Q: The target is thioredoxin from Paenibacillus: MKPVRGQELQAFMPGRPVAAAESRRALYVYSPFCGTCRLAERILALLEQSYPQLAIASVNVLDAAELVQAHRIESVPCLLLWGEDTPERESEPEKIYAFHSVTYMYERLKGGGLL

The starting design is a minibinder of 94 residues: SVLEKLEKVLKKSDIPSKETAKEVEKILKKYFYPKYGPDMKLDLEYDDDGEPYLELSMYFKYDENGEDGGYIYRSRYKSNKEFLDKLKEVIESN

This is the structural model for those sequences.
């Protein structure tokens, strides 16, 4: 997964200005203090290894307070998914808090049009 | 450095205490405090066997009254050494 910070996070904010050519439609939000985030990271890493086109971005929640507030993220781990529309047209991503298995996440990503 | 400050507090004893929680919370808020972000809280709690542990939580209020919000995560550390080791991992990987 590609780590993003600071200015790069603006591409994932609601009503985002189109300042950079960010095409990723998946943002993984985690904390280094979160035990369950290790499993979620492994699941997403396996999927990205099998499907390199998936192009998942990641952010440490400790660096992402504005993003958390803007999307009303309730817990970590959290995966934000934007639909097939360009990010500029959509204001609300789907928020996924469940990371049951590789198969579960594959189906969610497929249903979201990322696979 | 922030690690030196954390070491001075967390190495005084291996047993979690209220004083340690308060001092470390101040250091963590200053180091990790975003101007507009979730708040960090470090509390002394007790497990089912009555043993003390430090509970680190990050929480967020979505309105001015604090009625709509929640905890982003919680983690538990049964000793000051365990918590310091985790803090070193987090800070040094950044």
């Amino acid at each position: 997964m590609k780590p993003v910070r600071g200015q790069e996070l603006q591409a994932f904010m609601p009503g985002r200005p189109v300042a950079a050519a960010e095409s990723r439609r998946a943002l993984y939000v985690y904390s280094p203090f979160c035990g369950t985030c290790r499993l979620a990271e492994r699941i997403l890493a396996l999927l990205e290894q099998s499907y390199p086109q998936l192009a998942i971005a990641s952010v440490n929640v400790l660096d992402a307070a504005e993003l958390v507030q803007a999307h009303r993220i309730e817990s970590v781990p959290c995966l934000l998914l934007w639909g097939e529309d360009t990010p500029e047209r959509e204001s609300e991503p789907e928020k996924i808090y469940a990371f049951h298995s590789v198969t579960y996440m594959y189906e969610r990503l497929k249903g979201g049009g990322l696979l | 450095s922030v690690l030196e400050k954390l070491e001075k507090v967390l190495k005084k004893s291996d047993i979690p205490s209220k004083e340690t929680a308060k001092e470390v919370e101040k250091i963590l808020k200053k180091y990790f405090y975003p101007k507009y972000g979730p708040d960090m809280k470090l509390d002394l709690e007790y497990d089912d066997d009555g043993e003390p542990y430090l509970e680190l939580s990050m929480y967020f209020k979505y309105d001015e009254n604090g009625e709509d919000g929640g905890y982003i995560y919680r983690s538990r550390y049964k000793s000051n050494k365990e918590f310091l080791d985790k803090l070193k991992e987090v800070i040094e990987s950044n």

How does it sit on the target?

A: Every structure and every verdict on binding here is computed, not measured. The binder gathers L56, Y73, K86, L87 and V90 around the target's F33, and its third strand pairs through I72 with the backbone of target V76. Binder F32 and M58 rest against target L62, while a binder loop carrying Y62 and D68 meets target R72.

Q: That design is our template. What does K61Y, on its second strand, do?

A: Predicted affinity is about the same. Lysine and tyrosine both only graze the target's Q69, which suggests that this side chain contributes little. Binder M58 picks up a contact with target V61 to no clear benefit, and the template keeps K61.

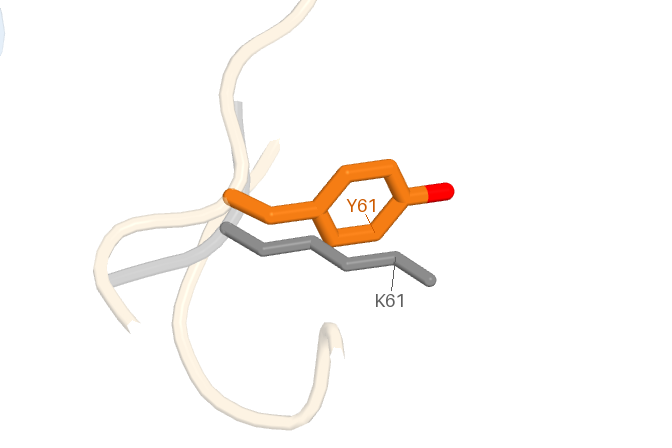
The K61Y swap, with no target residue near enough to draw; close-ups show the old side chain in gray, the new in orange and target residues in blue. Here and below, any dashes link polar atoms that lie close in one sampled model; the discussion ignores those that don't recur across predictions.

Q: How about L87M, in the third helix?

A: Computed binding goes down. Leucine lies against the target's F33, whereas the methionine variant cannot be placed reliably on the target. A branched, less flexible side chain may support the ring better, though there is no dependable structure to check that against.

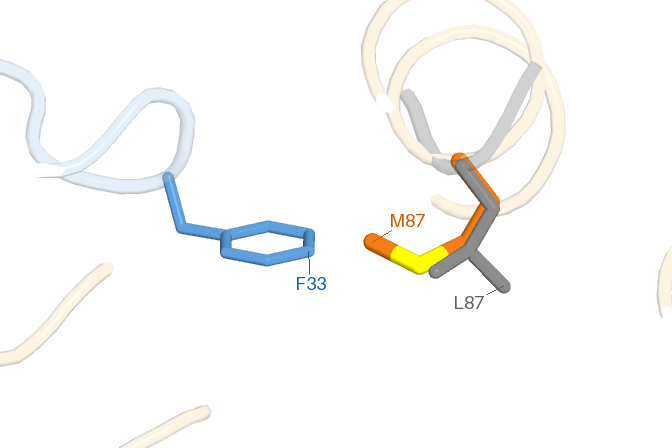
L87M beside the target's F33.

Q: What happens with I72E, on the third strand?

A: It is predicted to bind more weakly. Isoleucine touches the target's S75 and V76 and forms a backbone hydrogen bond with V76; with glutamate, the binding arrangement becomes uncertain. Burying a charge where the two backbones pair is a plausible cost.

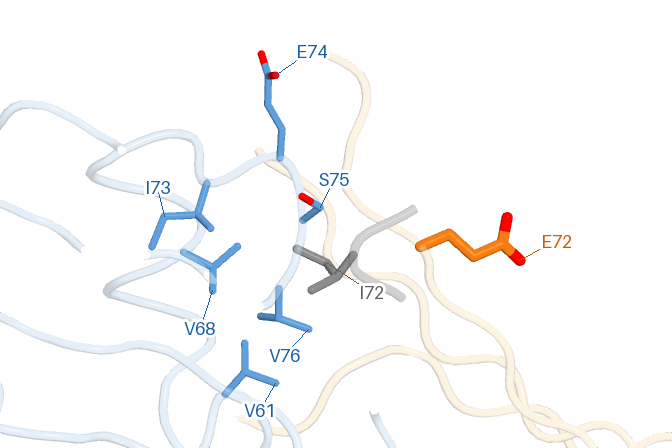
I72E among target residues V61, V68, I73, E74, S75 and V76.

Q: And I72Y at the same position?

A: That is also a predicted loss, again without a trustworthy model of the complex. Tyrosine is neutral, so charge cannot explain both results. The site by the target's S75 and V76 seems to prefer a compact nonpolar side chain, and the template retains I72.

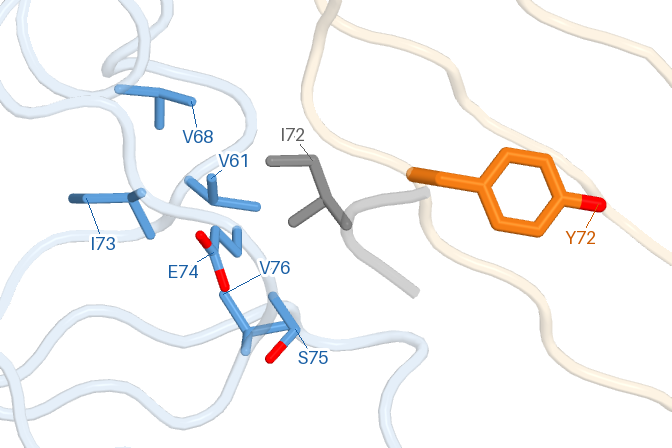
I72Y among target residues V61, V68, I73, E74, S75 and V76.

Q: What comes of Y73D, one residue along?

A: Computed binding goes up, and this variant becomes the template. Tyrosine lies against the target's S31, F33 and V76. Aspartate gives up F33 but keeps the others, hydrogen-bonds to S31 and reaches C34. A short hydrogen-bond acceptor probably suits the serine hydroxyl. Binder Y36 and M58 also gain contacts, with target L62 and V61 respectively, so the benefit may not all be local.

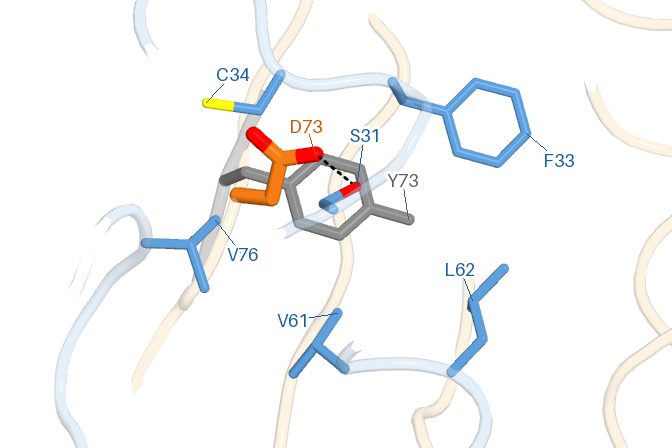
Y73D with the target's S31, F33, C34, V61, L62 and V76.

Q: How does D73N compare with that new template?

A: Predicted affinity is lower, so aspartate stays. Asparagine still touches the target's C34 and V76 but loses S31, hydrogen bond included. The two side chains are similar in size, which points to the carboxylate as the better partner for serine. Elsewhere, binder Y71 gains a backbone hydrogen bond with target E74, while the binder's new Y36 and M58 contacts and its D68 salt bridge disappear.

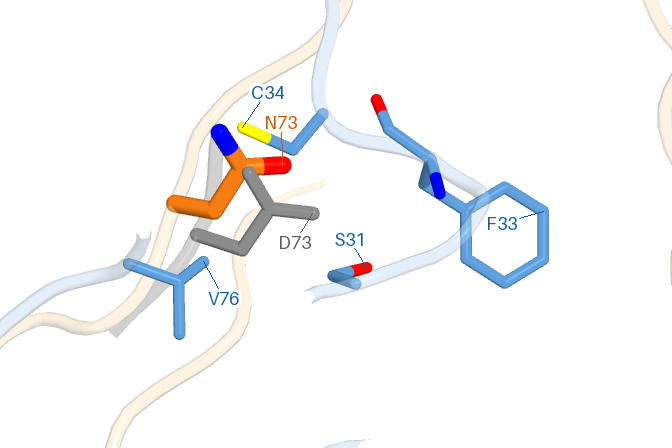
D73N with the target's S31, F33, C34 and V76.

Q: What does the round with K86M, in the third helix, show?

A: A large predicted loss. Lysine lies along the target's F33 and hydrogen-bonds to the backbone of P32. Methionine offers a similar nonpolar stretch without the amine for that bond, which may be the cause, but the variant yields no convincing placement to inspect.

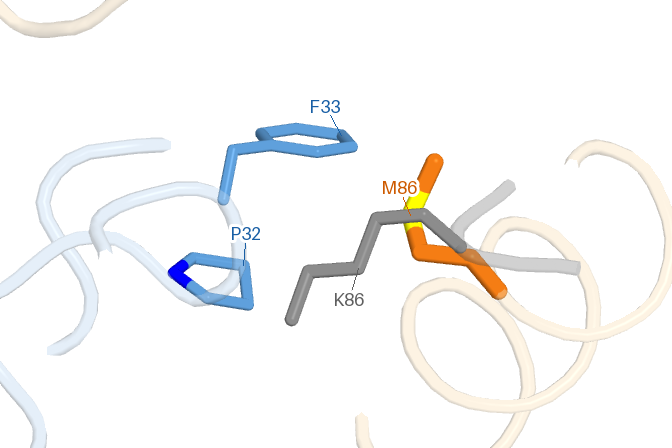
K86M next to the target's P32 and F33.

Q: What about F60V, on the second strand?

A: The variant is predicted to bind far more tightly and takes over as the template. Phenylalanine contacts A65 and V68 on a target helix, while valine contacts V68 and Q69. The smaller side chain may let the strand settle more comfortably against that helix. The gain comes even though binder Y36 and M58 lose their contacts with target L62 and V61.

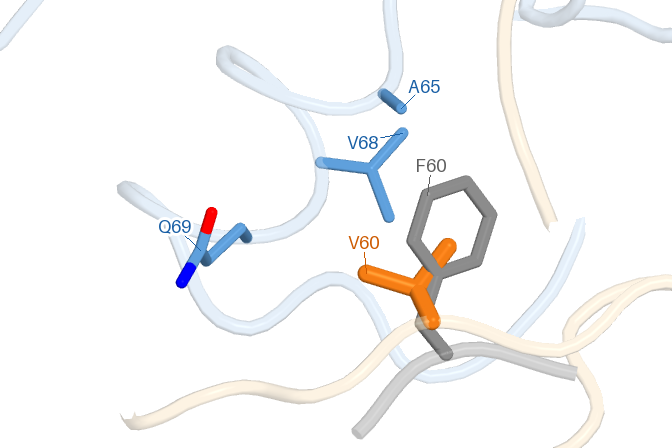
F60V facing the target's A65, V68 and Q69.

Q: How does the loop swap Y36W fare?

A: Computed binding drops. Tyrosine only skims the target from V61 to A64, and tryptophan adds a backbone hydrogen bond with A65. Meanwhile, a contact that the current template makes between its M40 and target F33 is lost. These changes do not clearly explain the result.

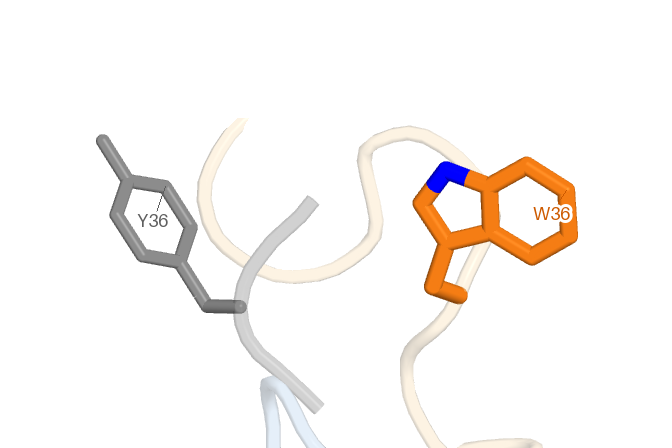
Y36W, with the old binder laid onto the new pose and no target residue near enough to draw.

Q: And D68L, in the loop before the third strand?

A: This one is predicted to bind more weakly. Aspartate forms a salt bridge with the target's R72, whereas leucine finds no lasting partner. Removing the charge pair is the simplest explanation, although binder M40 also leaves target F33.

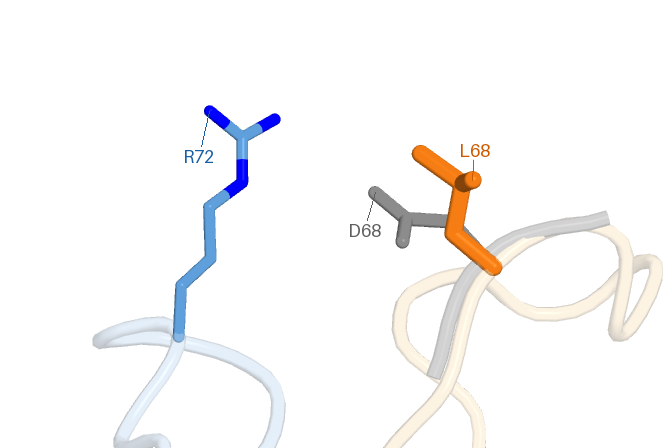
D68L near the target's R72.

Q: Back on the second strand, what does V60Y give?

A: Predicted affinity is much lower. Tyrosine keeps valine's contacts with the target's V68 and Q69 and adds A65, while binder M40 loses target F33. Both phenylalanine and tyrosine trail valine by a wide margin, so an aromatic ring is probably too bulky here, even when it touches more of the helix.

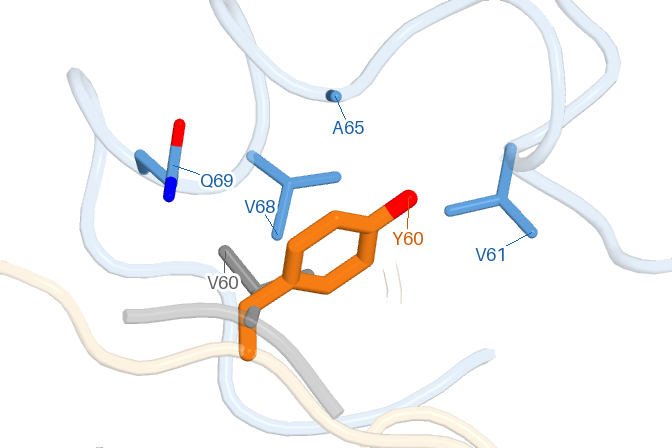
V60Y with the target's V61, A65, V68 and Q69.

Q: What is the effect of L87I?

A: Computed binding falls sharply. Leucine sits against the target's F33, but isoleucine hardly reaches it. Binder M40 and D73 also lose their packing against target F33 and S31, respectively. Isoleucine has the same atoms but branches closer to the backbone, so this round and the methionine round together suggest that leucine's particular shape matters.

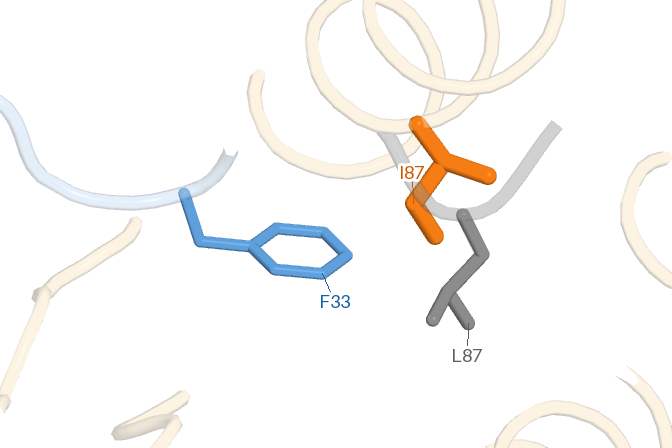
L87I beside the target's F33.

Q: And its neighbor, with K86I?

A: It comes out as a predicted loss. Isoleucine still touches the target's F33 and removes a positive charge from near target R38, but it cannot make lysine's hydrogen bond to the backbone of target P32. Both nonpolar replacements do worse than lysine, suggesting that the bond outweighs any repulsion.

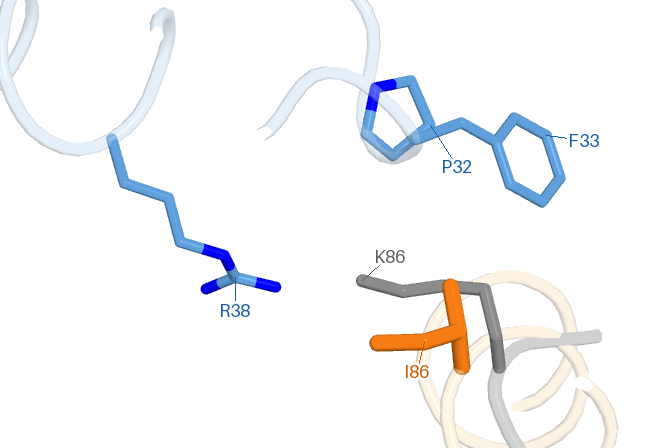
K86I with the target's P32, F33 and R38.

Q: Where does D63H, in the loop after the second strand, land?

A: It is predicted to bind far more weakly. Aspartate only brushes the target's Q69, and histidine makes no consistent contact, so the local change explains little. However, the salt bridge from binder D68 to target R72 disappears. D63 may help hold the loop in a shape that allows that pairing.

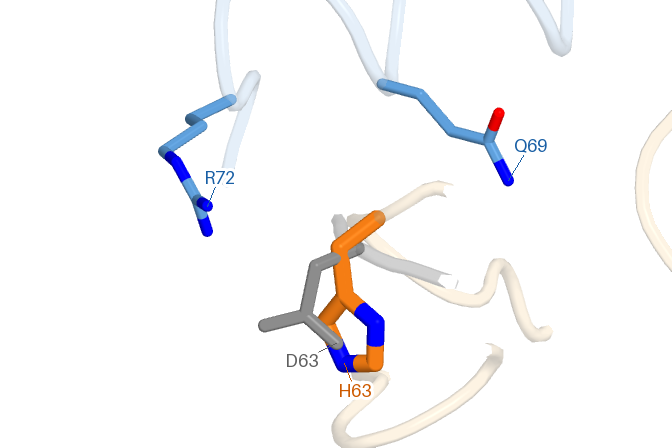
D63H with the target's Q69 and R72.

Q: What follows from L56F, on the second strand?

A: Predicted affinity drops steeply. Leucine is part of the cluster around the target's F33, and with phenylalanine the binder has no well-defined position on the target. The larger ring may crowd the space that F33 occupies.

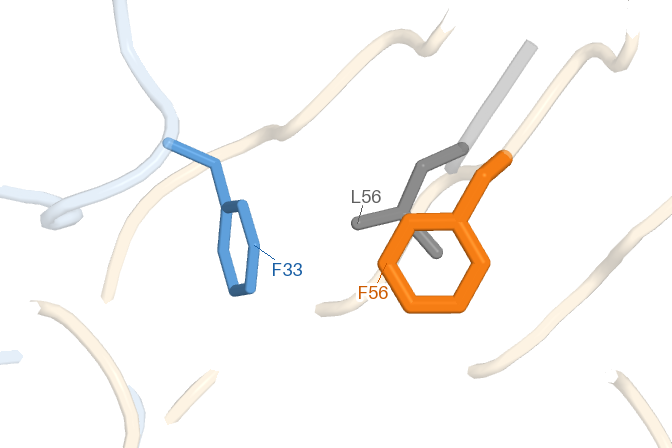
L56F and the target's F33, with the variant laid onto the earlier design's pose.

Q: How does E4K, in the first helix, turn out?

A: Computed binding is essentially unchanged, and the swap is not kept. Neither glutamate nor lysine holds a contact with the target, which probably explains why even a reversal of charge makes so little difference.

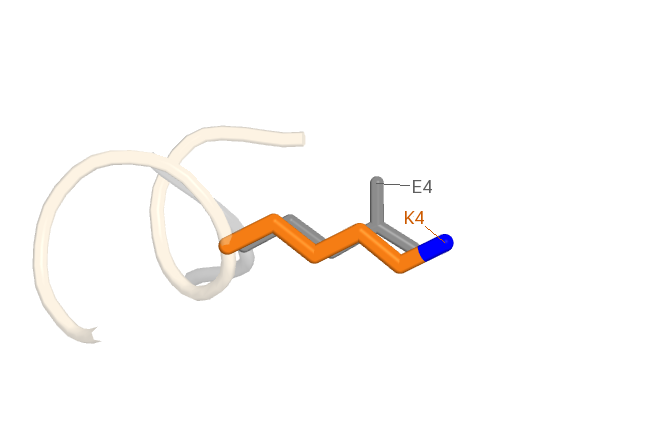
E4K, with no target residue within drawing range.

Q: What about L56I?

A: The predicted loss is large. Isoleucine touches the target's F33 just as leucine does, but the surroundings shift: binder S75 and Y77 gain hydrogen bonds to the F33 backbone, and binder M40 loses its contact with that residue. The contacts alone do not account for so large a drop. Taken with L56F, it suggests a site that is particular about shape.

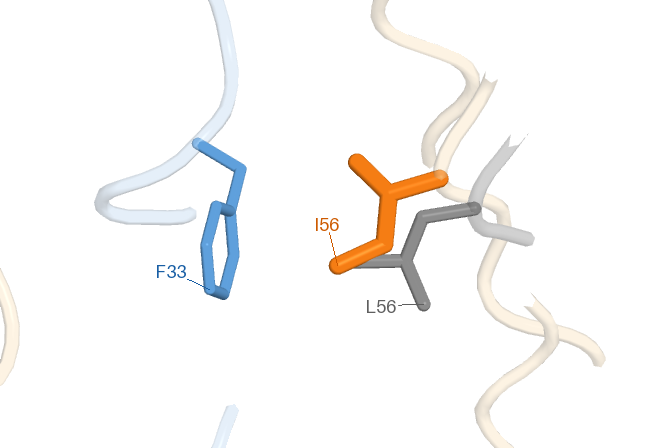
L56I beside the target's F33.

Q: What does K11R do in the first helix?

A: Predicted affinity holds about level, so the template stays as it is. The swap preserves the positive charge, and neither side chain engages the target in a sustained way.

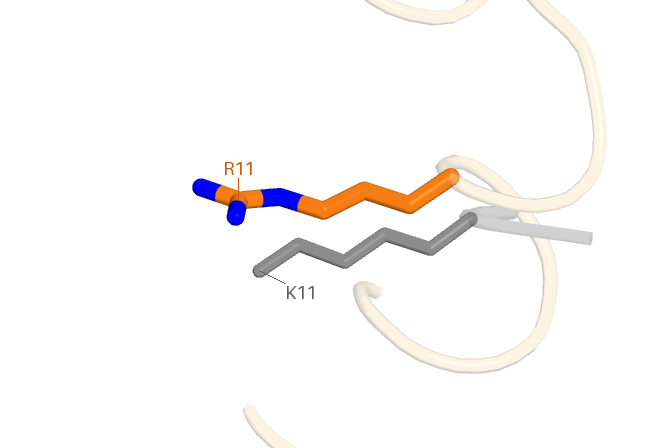
K11R, with no target residue close enough to show.

Q: And G70A, on the third strand?

A: It brings a predicted gain and is carried forward. Glycine has no stable contact with the target, whereas alanine meets target E74. Binder Y36 also gains a contact with target D63, and binder Y62 a hydrogen bond to the backbone of target R72. The added methyl may fill a small gap or steady the strand. Binder M40 loses target F33 here too, so that contact alone is a poor explanation for the earlier losses.

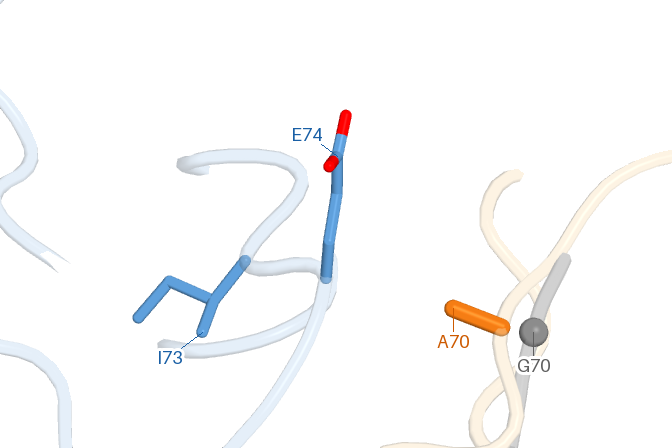
G70A next to the target's I73 and E74.

Q: Which design comes out best overall?

A: The one carrying F60V/G70A/Y73D, which has a confidently modelled interface and is predicted to bind far more tightly than the start. Its sequence is: SVLEKLEKVLKKSDIPSKETAKEVEKILKKYFYPKYGPDMKLDLEYDDDGEPYLELSMYVKYDENGEDGAYIDRSRYKSNKEFLDKLKEVIESN

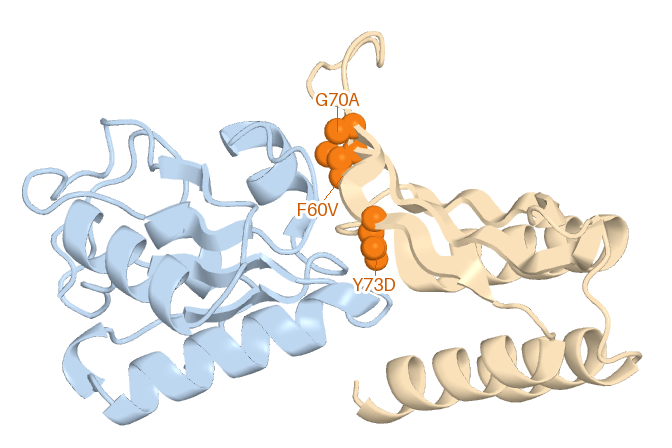
The whole final complex, with the target in pale blue, the binder in pale orange and the side chains of F60V/G70A/Y73D as orange spheres.

Q: What does this target want from a binder?

A: The predictions favor a closely fitted nonpolar cradle for the target's F33, built from binder L56, M58, L87, V90 and the stem of K86. Leucine does best among the residues tried at 56 and 87, where even isoleucine is costly. Beside that cradle, they favor lysine at binder position 86, bonding to the backbone of target P32, and aspartate at 73, bonding to target S31.

Along the binder's strands, the preference is for compact nonpolar side chains: valine at 60 against target V68 and Q69, alanine at 70 against target E74, and isoleucine at 72, where the backbone pairs with target V76. In the loop between those strands, the predictions favor keeping D68 for its salt bridge to target R72, along with binder D63, which may support it indirectly.

They count against aromatic rings at binder positions 56, 60 and 72, a negative charge at 72, tryptophan at 36, and nonpolar replacements for D68 or K86. Matching shape and well-placed polar groups appear to do more for predicted affinity than added bulk.